Mutations in an antibody Fv designed against YtxJ

The target was the bacillithiol system protein YtxJ from Bacteroidota: MNWKNITSVTQLDDIIADNQVHAIFKHSTRCPVSSMAKRSLEFNEDLLPEGASIFYLDLIAHRDVSNAIAEKWNIRHESPQVLVIKGTEALYNASHENIDMADIAKFFSS

The starting Fv, with each chain numbered sequentially, was: VH: QVQLQESGPGLVKPSQTLSLTCSFSGFSLSTPGSELGWIRQPSGKGLEWLAHIYWIDVKTYNPSLKSRLTISKDTSKNQVSLKITSVTAADTAVYFCAHGNVDEPEDIYWGQGTLVTVSS VL: DIQMTQSTSSLSASVGDRVTITCRASQSIYNNLNWYQQKPGKAVKLLIYYASSLQSGVPSRFSGSGSGTDYTLTISSLQQEDFATYFCQQAKIIPWTFGQGTKLEIK

In silico complex, binder last:
């Protein structure tokens, strides 16, 4: 799986300005539920179009970025959580056991 | 106000099963991210993590002890239990329960501990 | 498993002293490190989380530093209530593991 790390709030501004469909996965390194979700996404990476990537946030290391995501897209924080966004619009989110690559991949198909 | 209180038998004979209960208030183990774990400290020794249970009933165990450990929760009573089978003198320790949240690294609260002695 | 080592099991110090306690991990833990204070008969108290973040209500004389495998707890001016045992704990990967503790005693 090719993860794109988010480590700063300014990277969120770049993602918004890009105005393309992106997925952001918020991961807690202290949570086995989050580790299971991460492995499930990695196992199903073939459901994404070739060259597609998911943004990765270590929310323990970057609490400021996690808070900014909730504010910028107006989605209540949960962990693990995936958001699918375009610009400032939140297209989809799922948390915990509901995180499924098949649902996420639908937003990348054309 | 978060409070945790451990209770146990005080004295257990070798080969028996040790049962411990953590009773808590000020939080719910059903809240997303909530976790509760057991840690022990033998006299004059360091701390050893035993097990955790999570808000979605996922359980994790120290691999060196996994075959002997069972953690469970009763959310209606705000209690978490730990059982340790086939105890020996090596299981004599102060047993602590601790609460945290997997998203909030600062949310860590410990009970005062309860002493369990394994002796004939 | 990640082993945590506190090379000093006991320190003697006086009120007003600057004290440092070290902790080494057997592999990189990327600042996933907590410091705890333990006093007899009391609940264990979190002092520092994520290597350097001060827990709410903990006096500013406590600080944490380090990275990679090497971490330090510092008490800048020791007070009477600071005599206790201090533990580090890695929070990177299960099983969660602790240093053996450093007991801080009155000189």
């Amino acid at each position: 799986m090719n993860w794109k790390n988010i480590t700063s709030v300014t990277q969120l501004d770049d993602i918004i300005a890009d105005n393309q469909v992106h997925a952001i996965f918020k991961h807690s390194t202290r949570c086995p539920v989050s580790s299971m979700a991460k492995r499930s996404l990695e196992f199903n990476e073939d459901l994404l179009p070739e060259g597609a990537s998911i943004f990765y946030l270590d929310l323990i290391a970057h609490r400021d970025v996690s808070n900014a995501i909730a504010e910028k897209w107006n989605i209540r924080h949960e962990s693990p959580q995936v958001l699918v966004i375009k610009g400032t619009e939140a297209l989809y989110n799922a948390s915990h056991e509901n995180i499924d690559m098949a649902d996420i991949a639908k937003f990348f198909s054309s | 106000q978060v409070q945790l209180q451990e209770s146990g038998p005080g004295l257990v004979k070798p080969s028996q099963t040790l049962s411990l209960t953590c009773s808590f208030s000020g939080f719910s183990l059903s809240t997303p991210g909530s976790e509760l774990g057991w840690i022990r400290q033998p006299s004059g020794k360091g701390l050893e993590w035993l097990a955790h249970i999570y808000w979605i009933d996922v359980k994790t165990y120290n691999p060196s002890l996994k075959s002997r450990l069972t953690i469970s929760k009763d959310t209606s009573k705000n209690q978490v239990s730990l059982k340790i089978t086939s105890v020996t003198a090596a299981d004599t320790a102060v047993y602590f329960c601790a609460h945290g949240n997997v998203d909030e690294p600062e949310d860590i609260y410990w009970g005062q501990g309860t002493l369990v002695t394994v002796s004939s | 498993d990640i082993q945590m080592t506190q090379s000093t099991s006991s320190l003697s110090a006086s009120v007003g002293d600057r004290v440092t306690i070290t902790c080494r991990a057997s592999q990189s833990i990327y600042n996933n490190l907590n410091w705890y204070q333990q006093k007899p008969g009391k609940a264990v108290k979190l002092l520092i989380y994520y290597a350097s973040s001060l827990q709410s209500g903990v006096p500013s004389r406590f600080s944490g530093s380090g990275s990679g495998t090497d971490y330090t707890l510092t008490i800048s001016s020791l007070q009477q209530e600071d005599f206790a045992t201090y533990f580090c704990q890695q929070a990177k990967i299960i099983p969660w593991t602790f240093g053996q503790g450093t007991k801080l005693e009155i000189k």

All structures and outcomes here were computed, and none has been confirmed by experiment.

The variant with heavy D103E and heavy E104L was predicted to be affinity-neutral, and the starting design remained the parent. In CDR-H3, the longer glutamate kept the hydrogen bond to target H77 and added packing against target H77 and S79, while heavy position 104 only grazed target R63 with either side chain. Heavy W55 lost its contacts with target V33 and H96, which may have offset any gain.

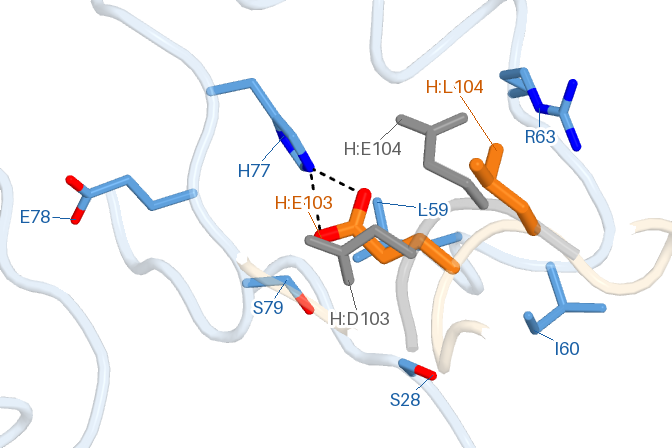
Heavy D103E and E104L near target R63, H77 and S79, with old side chains in gray, new ones in orange and target residues in blue. The close-ups each come from a single predicted structure, whose polar contacts are dashed; only those that persist from model to model count as bonds in the text.

Predicted affinity for heavy Y54F with light I93G went up, and this variant became the parent. Heavy F54 in CDR-H2 lay against target P32 as the tyrosine had, and light G93 in CDR-L3 brushed target T29 and R30, where the isoleucine had made no steady contact. The clearer changes were elsewhere: heavy E35 gained a salt bridge to target R30, light N32 a hydrogen bond to target R63, and light K92 a backbone hydrogen bond to target T29. Glycine may have let the loop settle, though neither mutation was tested separately.

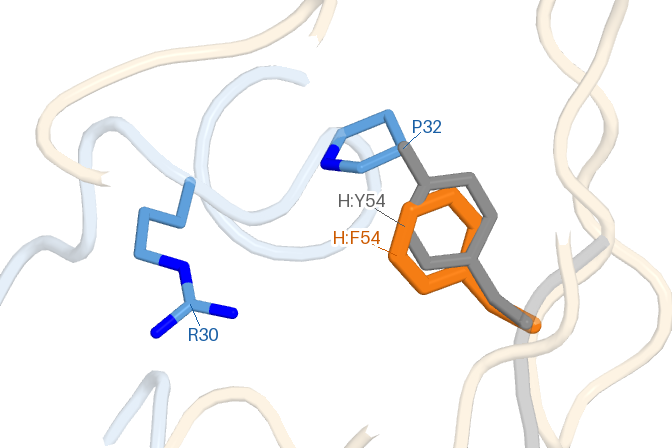
Heavy Y54F beside target R30 and P32.

Heavy N101Y with light K92Y probably improved binding, according to the prediction, and both were carried forward. Heavy position 101 stayed at the fringe of target R30. Light Y92 kept the backbone hydrogen bond to target T29, traded the lysine's salt bridge to target D58 for a hydrogen bond, and extended its packing from target I60 and A61 to T29 and D58. A ring with a polar tip plausibly suits that mixed surface. However, heavy V102 and D103 also gained backbone hydrogen bonds to target R30 and R63, respectively, and the credit belongs to the pair.

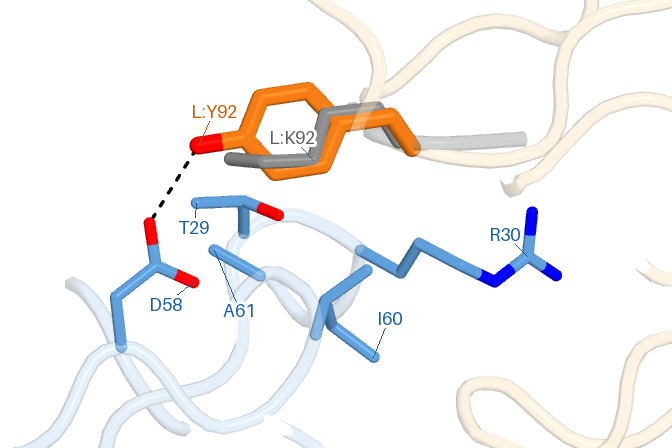
Light K92Y among target T29, D58, I60 and A61.

The variant combining heavy P32Q and light Y30S was expected to bind less tightly than the parent and was set aside. Heavy Q32 in CDR-H1 still met target H96, and light S30 in CDR-L1 still met target A61, so the local contacts explain little. Farther off, heavy D103 lost its backbone hydrogen bond to target R63.

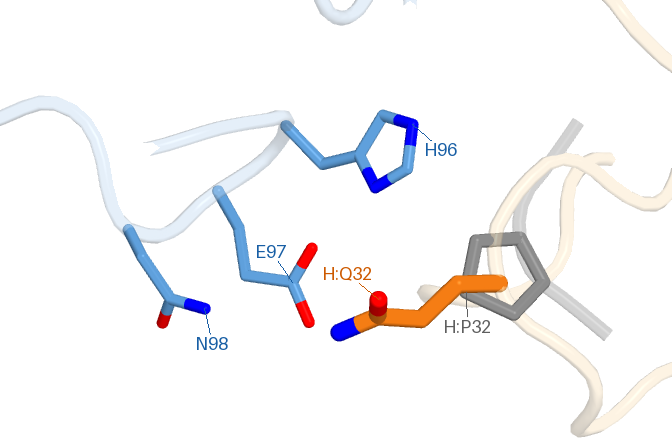
Heavy P32Q near target H96, E97 and N98.

Heavy E35D with light Y50G was computed to reduce affinity. The salt bridge from heavy E35 to target R30 dwindled to a marginal contact, presumably because aspartate is one methylene shorter. In CDR-L2, glycine removed the ring that had rested against target R63. Each mutation gave up a contact with a target arginine, and either could have mattered.

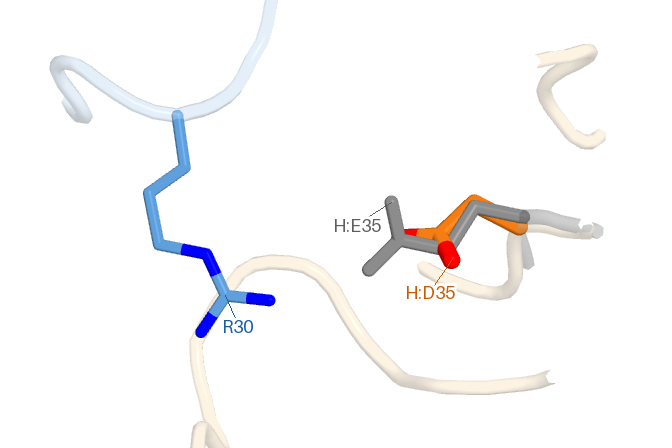
Heavy E35D and target R30.

Predicted affinity for heavy W55N with light W96S fell sharply. The heavy tryptophan had covered target C31, V33 and H96, whereas asparagine scarcely reached V33, and heavy D103 also lost its hydrogen bond to target H77. Light S96 formed a hydrogen bond to target R30, which its predecessor had only grazed, and the light G93 backbone bonded there too. These polar gains apparently could not replace the lost aromatic bulk.

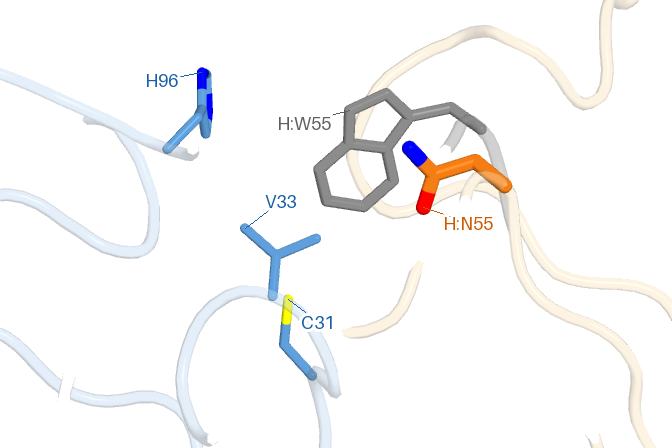
Heavy W55N beside target C31, V33 and H96.

Light A91E probably made no difference to binding as modelled, and it was not kept. A glutamate near target R30 might have formed a salt bridge, but it made only the backbone hydrogen bond that alanine already provided. Heavy V102 meanwhile lost its own backbone bond to that arginine.

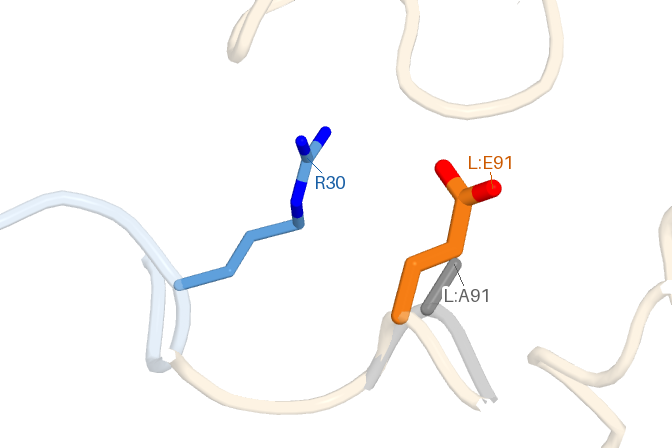
Light A91E next to target R30.

The variant with heavy V58M and light Y92W was predicted to bind far less tightly than the parent. Heavy V58 had rested on target P32, and light Y92 had spanned target T29, D58, I60 and A61. Both replacements were larger, so crowding is conceivable, but the variant could not be placed reliably on the target and its contacts cannot be interpreted.

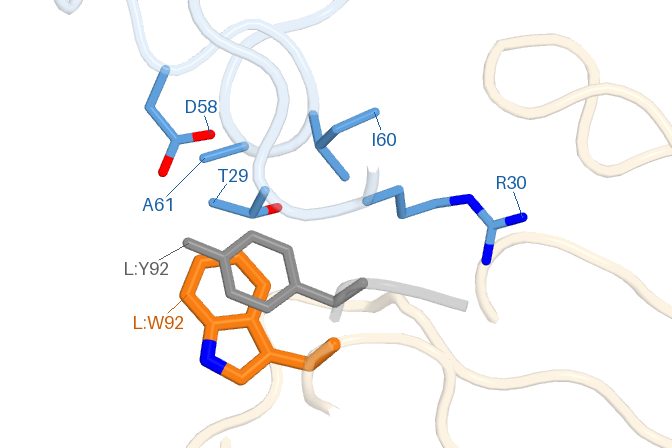
Light Y92W laid onto the parent's pose, with target T29, D58, I60 and A61.

Light P95E was computed to enhance affinity and gave the new parent. Neither proline nor glutamate made a steady contact with the target, and the only contact change was the loss of the backbone hydrogen bond from light A91 to target R30. The contacts do not explain this gain, although removing a proline may have altered the conformations open to CDR-L3.

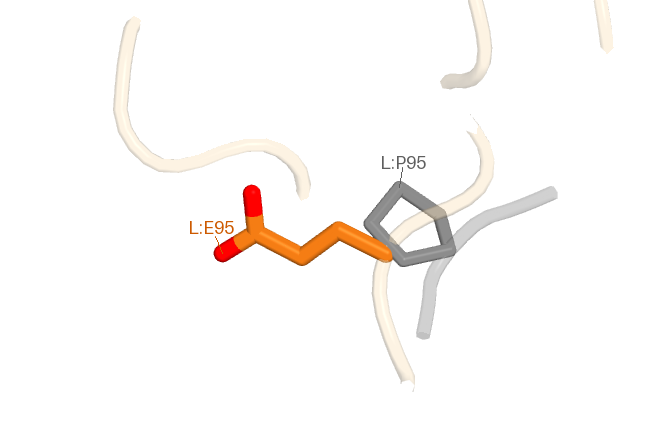
Light P95E, with no target residue close enough to be drawn.

Predicted affinity for heavy Y101L with light I94T stayed about the same, so the parent was retained. Heavy L101 gave up a glancing contact with target R30. Light T94 lost the isoleucine's packing against target R30, C31 and P32, but kept the backbone-to-backbone hydrogen bond with target T29 and added another bond to that residue's backbone. This polar gain may have balanced the lost packing, which included that of heavy V102 against target C31.

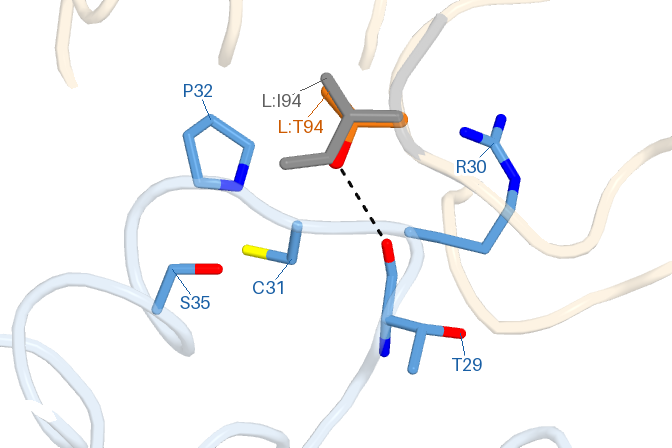
Light I94T alongside target T29, R30, C31 and P32.

Heavy W55F probably left binding unchanged, by the same prediction, and was not carried forward. Phenylalanine no longer reached target C31 but still covered target V33 and H96. This single mutation suggests that a smaller aromatic ring is enough here.

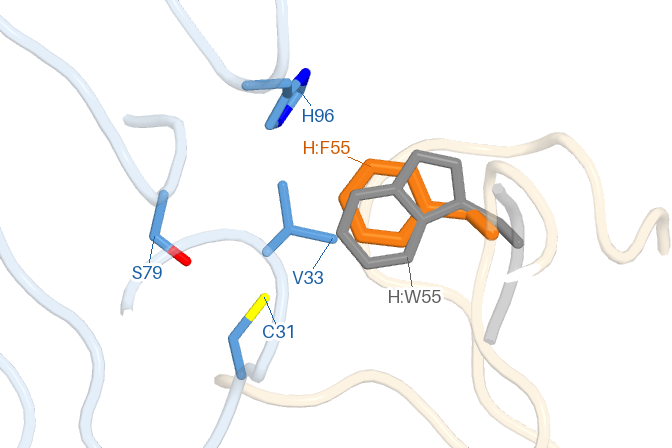
Heavy W55F with target C31, V33 and H96.

Taken alone, light Y30P was expected to bind less tightly than the parent. Proline still touched target A61, as tyrosine had. Across the interface, heavy D103 lost its hydrogen bond to target S28 and gained packing against target S79, while heavy I56 picked up target E97. The cost may have come from that rearrangement, the missing aromatic ring or proline's constraint on CDR-L1.

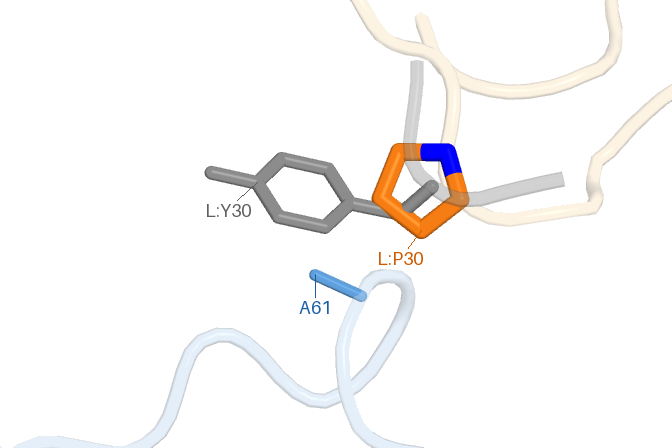
Light Y30P beside target A61.

Heavy V102A with light Y30I came out as affinity-reducing in the prediction. Heavy V102 had made a backbone hydrogen bond to target R30 and packed against target C31, whereas alanine merely leaned on R30. The salt bridge from heavy E35 to that arginine also disappeared, though light A91 regained its backbone bond to it. Light I30 retained the contact with target A61, but so had serine and proline in other unfavorable variants, so either mutation could be responsible.

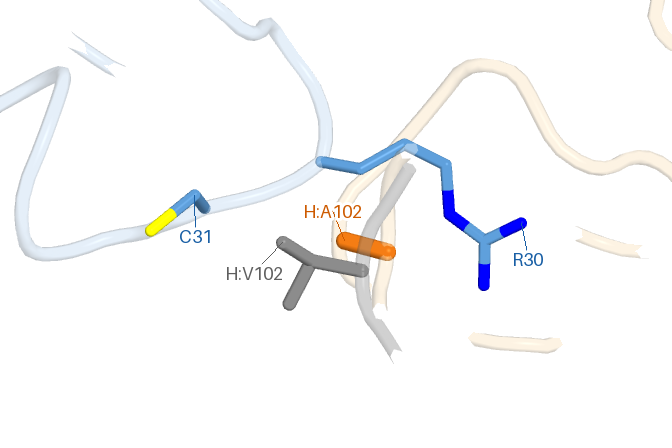
Heavy V102A near target R30 and C31.

Predicted affinity for heavy D103Q with light Y92Q dropped steeply. Heavy D103 had hydrogen-bonded to target S28 and S79 and, through its backbone, to target R63; glutamine only skimmed target H77 and S79. Light Q92 still bonded to target T29 and touched I60, but lost target D58 and A61. A short carboxylate is a good partner for serine hydroxyls, and losing it together with the tyrosine ring likely disrupted both patches.

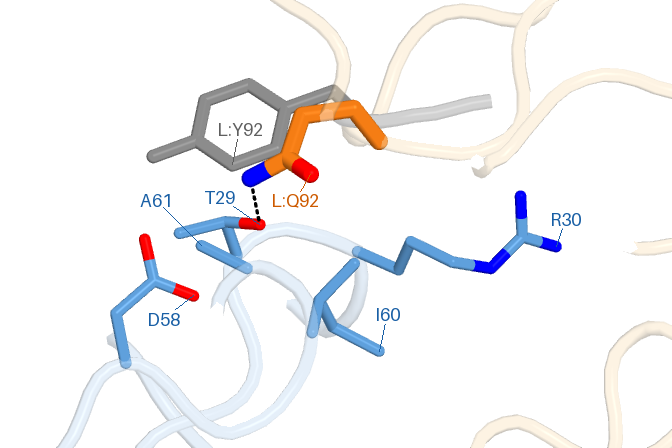
Light Y92Q among target T29, D58, I60 and A61.

Light N32I probably impaired binding severely, judging by the prediction. This CDR-L1 asparagine had hydrogen-bonded to target R63 and to the backbone of target I60, while isoleucine could only pack against I60. Heavy P32 lost target H96, light Y92 lost target A61, and heavy V102 exchanged its backbone bond to target R30 for packing. A salt bridge from heavy E106 to target R63 and a backbone bond from light A91 to target R30 did not compensate. As the only mutation present, it argues strongly for a polar side chain here.

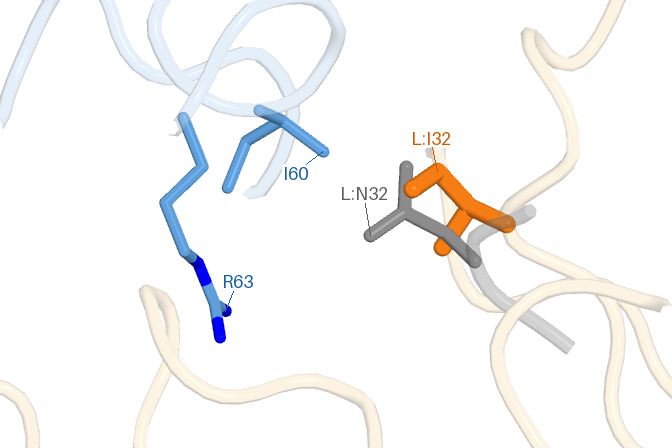
Light N32I with target I60 and R63.

The variant with heavy F54L and light Y92W was modelled as binding much less tightly than the parent. Heavy L54 still met target P32, and light W92 hydrogen-bonded to target T29 and D58 and kept most of the tyrosine's packing, except against D58. Elsewhere, heavy T60 lost target P32 and light I94 lost target C31, while heavy D103 gained target I60. These modest changes hardly explain so large a fall, though both variants containing light W92 fared badly.

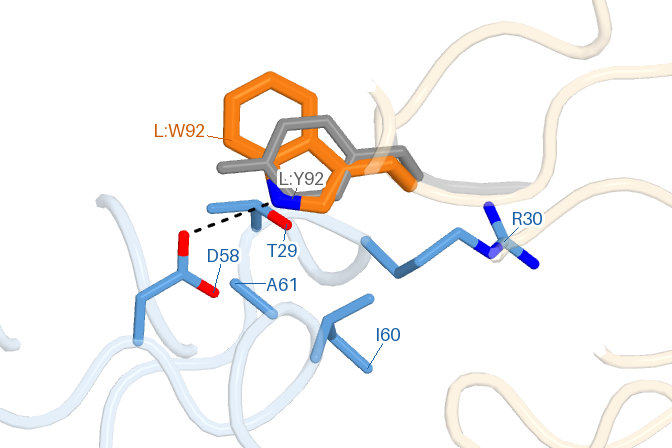
Light Y92W beside target T29, D58, I60 and A61.

Heavy D103F with light Y92F was computed to reduce affinity greatly. Heavy F103 kept the backbone bond to target R63 and lay against target S79, but the hydrogen bonds to target S28 and S79 were gone. Light F92 preserved the contacts with target T29, I60 and A61 but, lacking the hydroxyl, lost target D58. Packing apparently could not stand in for the polar groups at one or both positions.

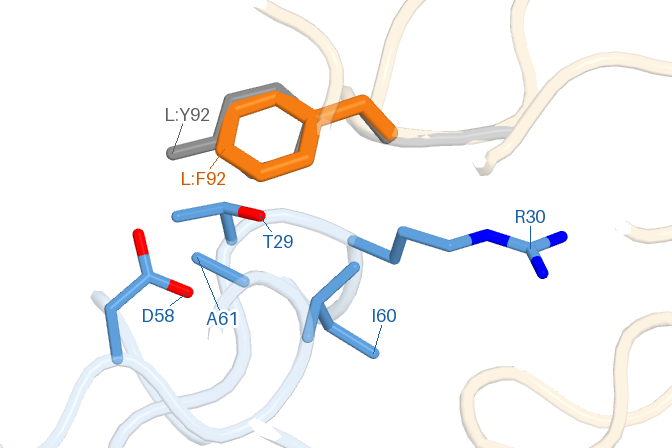
Light Y92F near target T29, D58, I60 and A61.

Predicted affinity for heavy W55V with light I94D went down. Valine made no steady contact where the tryptophan had covered target C31, V33 and H96. Light D94 lost the backbone pairing with target T29 and the packing against target C31 and P32, touching target R30 without forming a salt bridge. Heavy T60 also came away from target P32, so the loss plausibly reflects poorer coverage of this whole stretch.

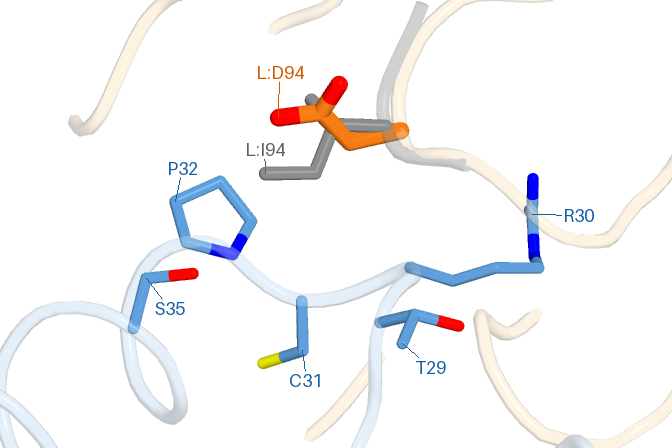
Light I94D alongside target T29, R30, C31 and P32.

The best design carried heavy Y54F and N101Y with light K92Y, I93G and P95E. Its interface was confidently modelled, and it was predicted to bind far better than the starting design. Its sequence was: VH: QVQLQESGPGLVKPSQTLSLTCSFSGFSLSTPGSELGWIRQPSGKGLEWLAHIFWIDVKTYNPSLKSRLTISKDTSKNQVSLKITSVTAADTAVYFCAHGYVDEPEDIYWGQGTLVTVSS VL: DIQMTQSTSSLSASVGDRVTITCRASQSIYNNLNWYQQKPGKAVKLLIYYASSLQSGVPSRFSGSGSGTDYTLTISSLQQEDFATYFCQQAYGIEWTFGQGTKLEIK

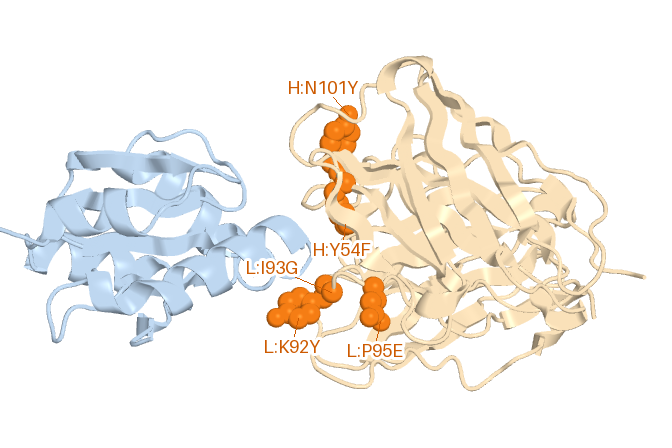
The whole final complex, with the target in pale blue, the binder in pale orange and side chains that differ from the start as orange spheres.

For this target, the predictions favored well-placed polar groups surrounded by packing. Light position 32 did best as asparagine, bonding to target R63 and the I60 backbone. Light 92 favored tyrosine, with its ring over target T29, I60 and A61 and a hydrogen bond to D58. Heavy 103 favored aspartate for target S28 and S79, though glutamate was tolerated in the starting design, and heavy 35 favored a glutamate long enough to reach target R30. The preferences at these last three positions rest on paired mutations.

Along target T29 to V33 and at target H96, the predictions favored an aromatic ring at heavy 55, phenylalanine at heavy 54, valine at heavy 102, and isoleucine or threonine at light 94 to preserve the backbone pairing with target T29. Tyrosine at light 30 and glutamate at light 95 were also preferred, for reasons the contacts left unclear. The changes to avoid, on these predictions, are making the hydrogen-bonding side chains hydrophobic, shortening the reach to target R30, replacing the aromatic rings at light 30 or heavy 55 with small residues, and exchanging light Y92 even for another aromatic.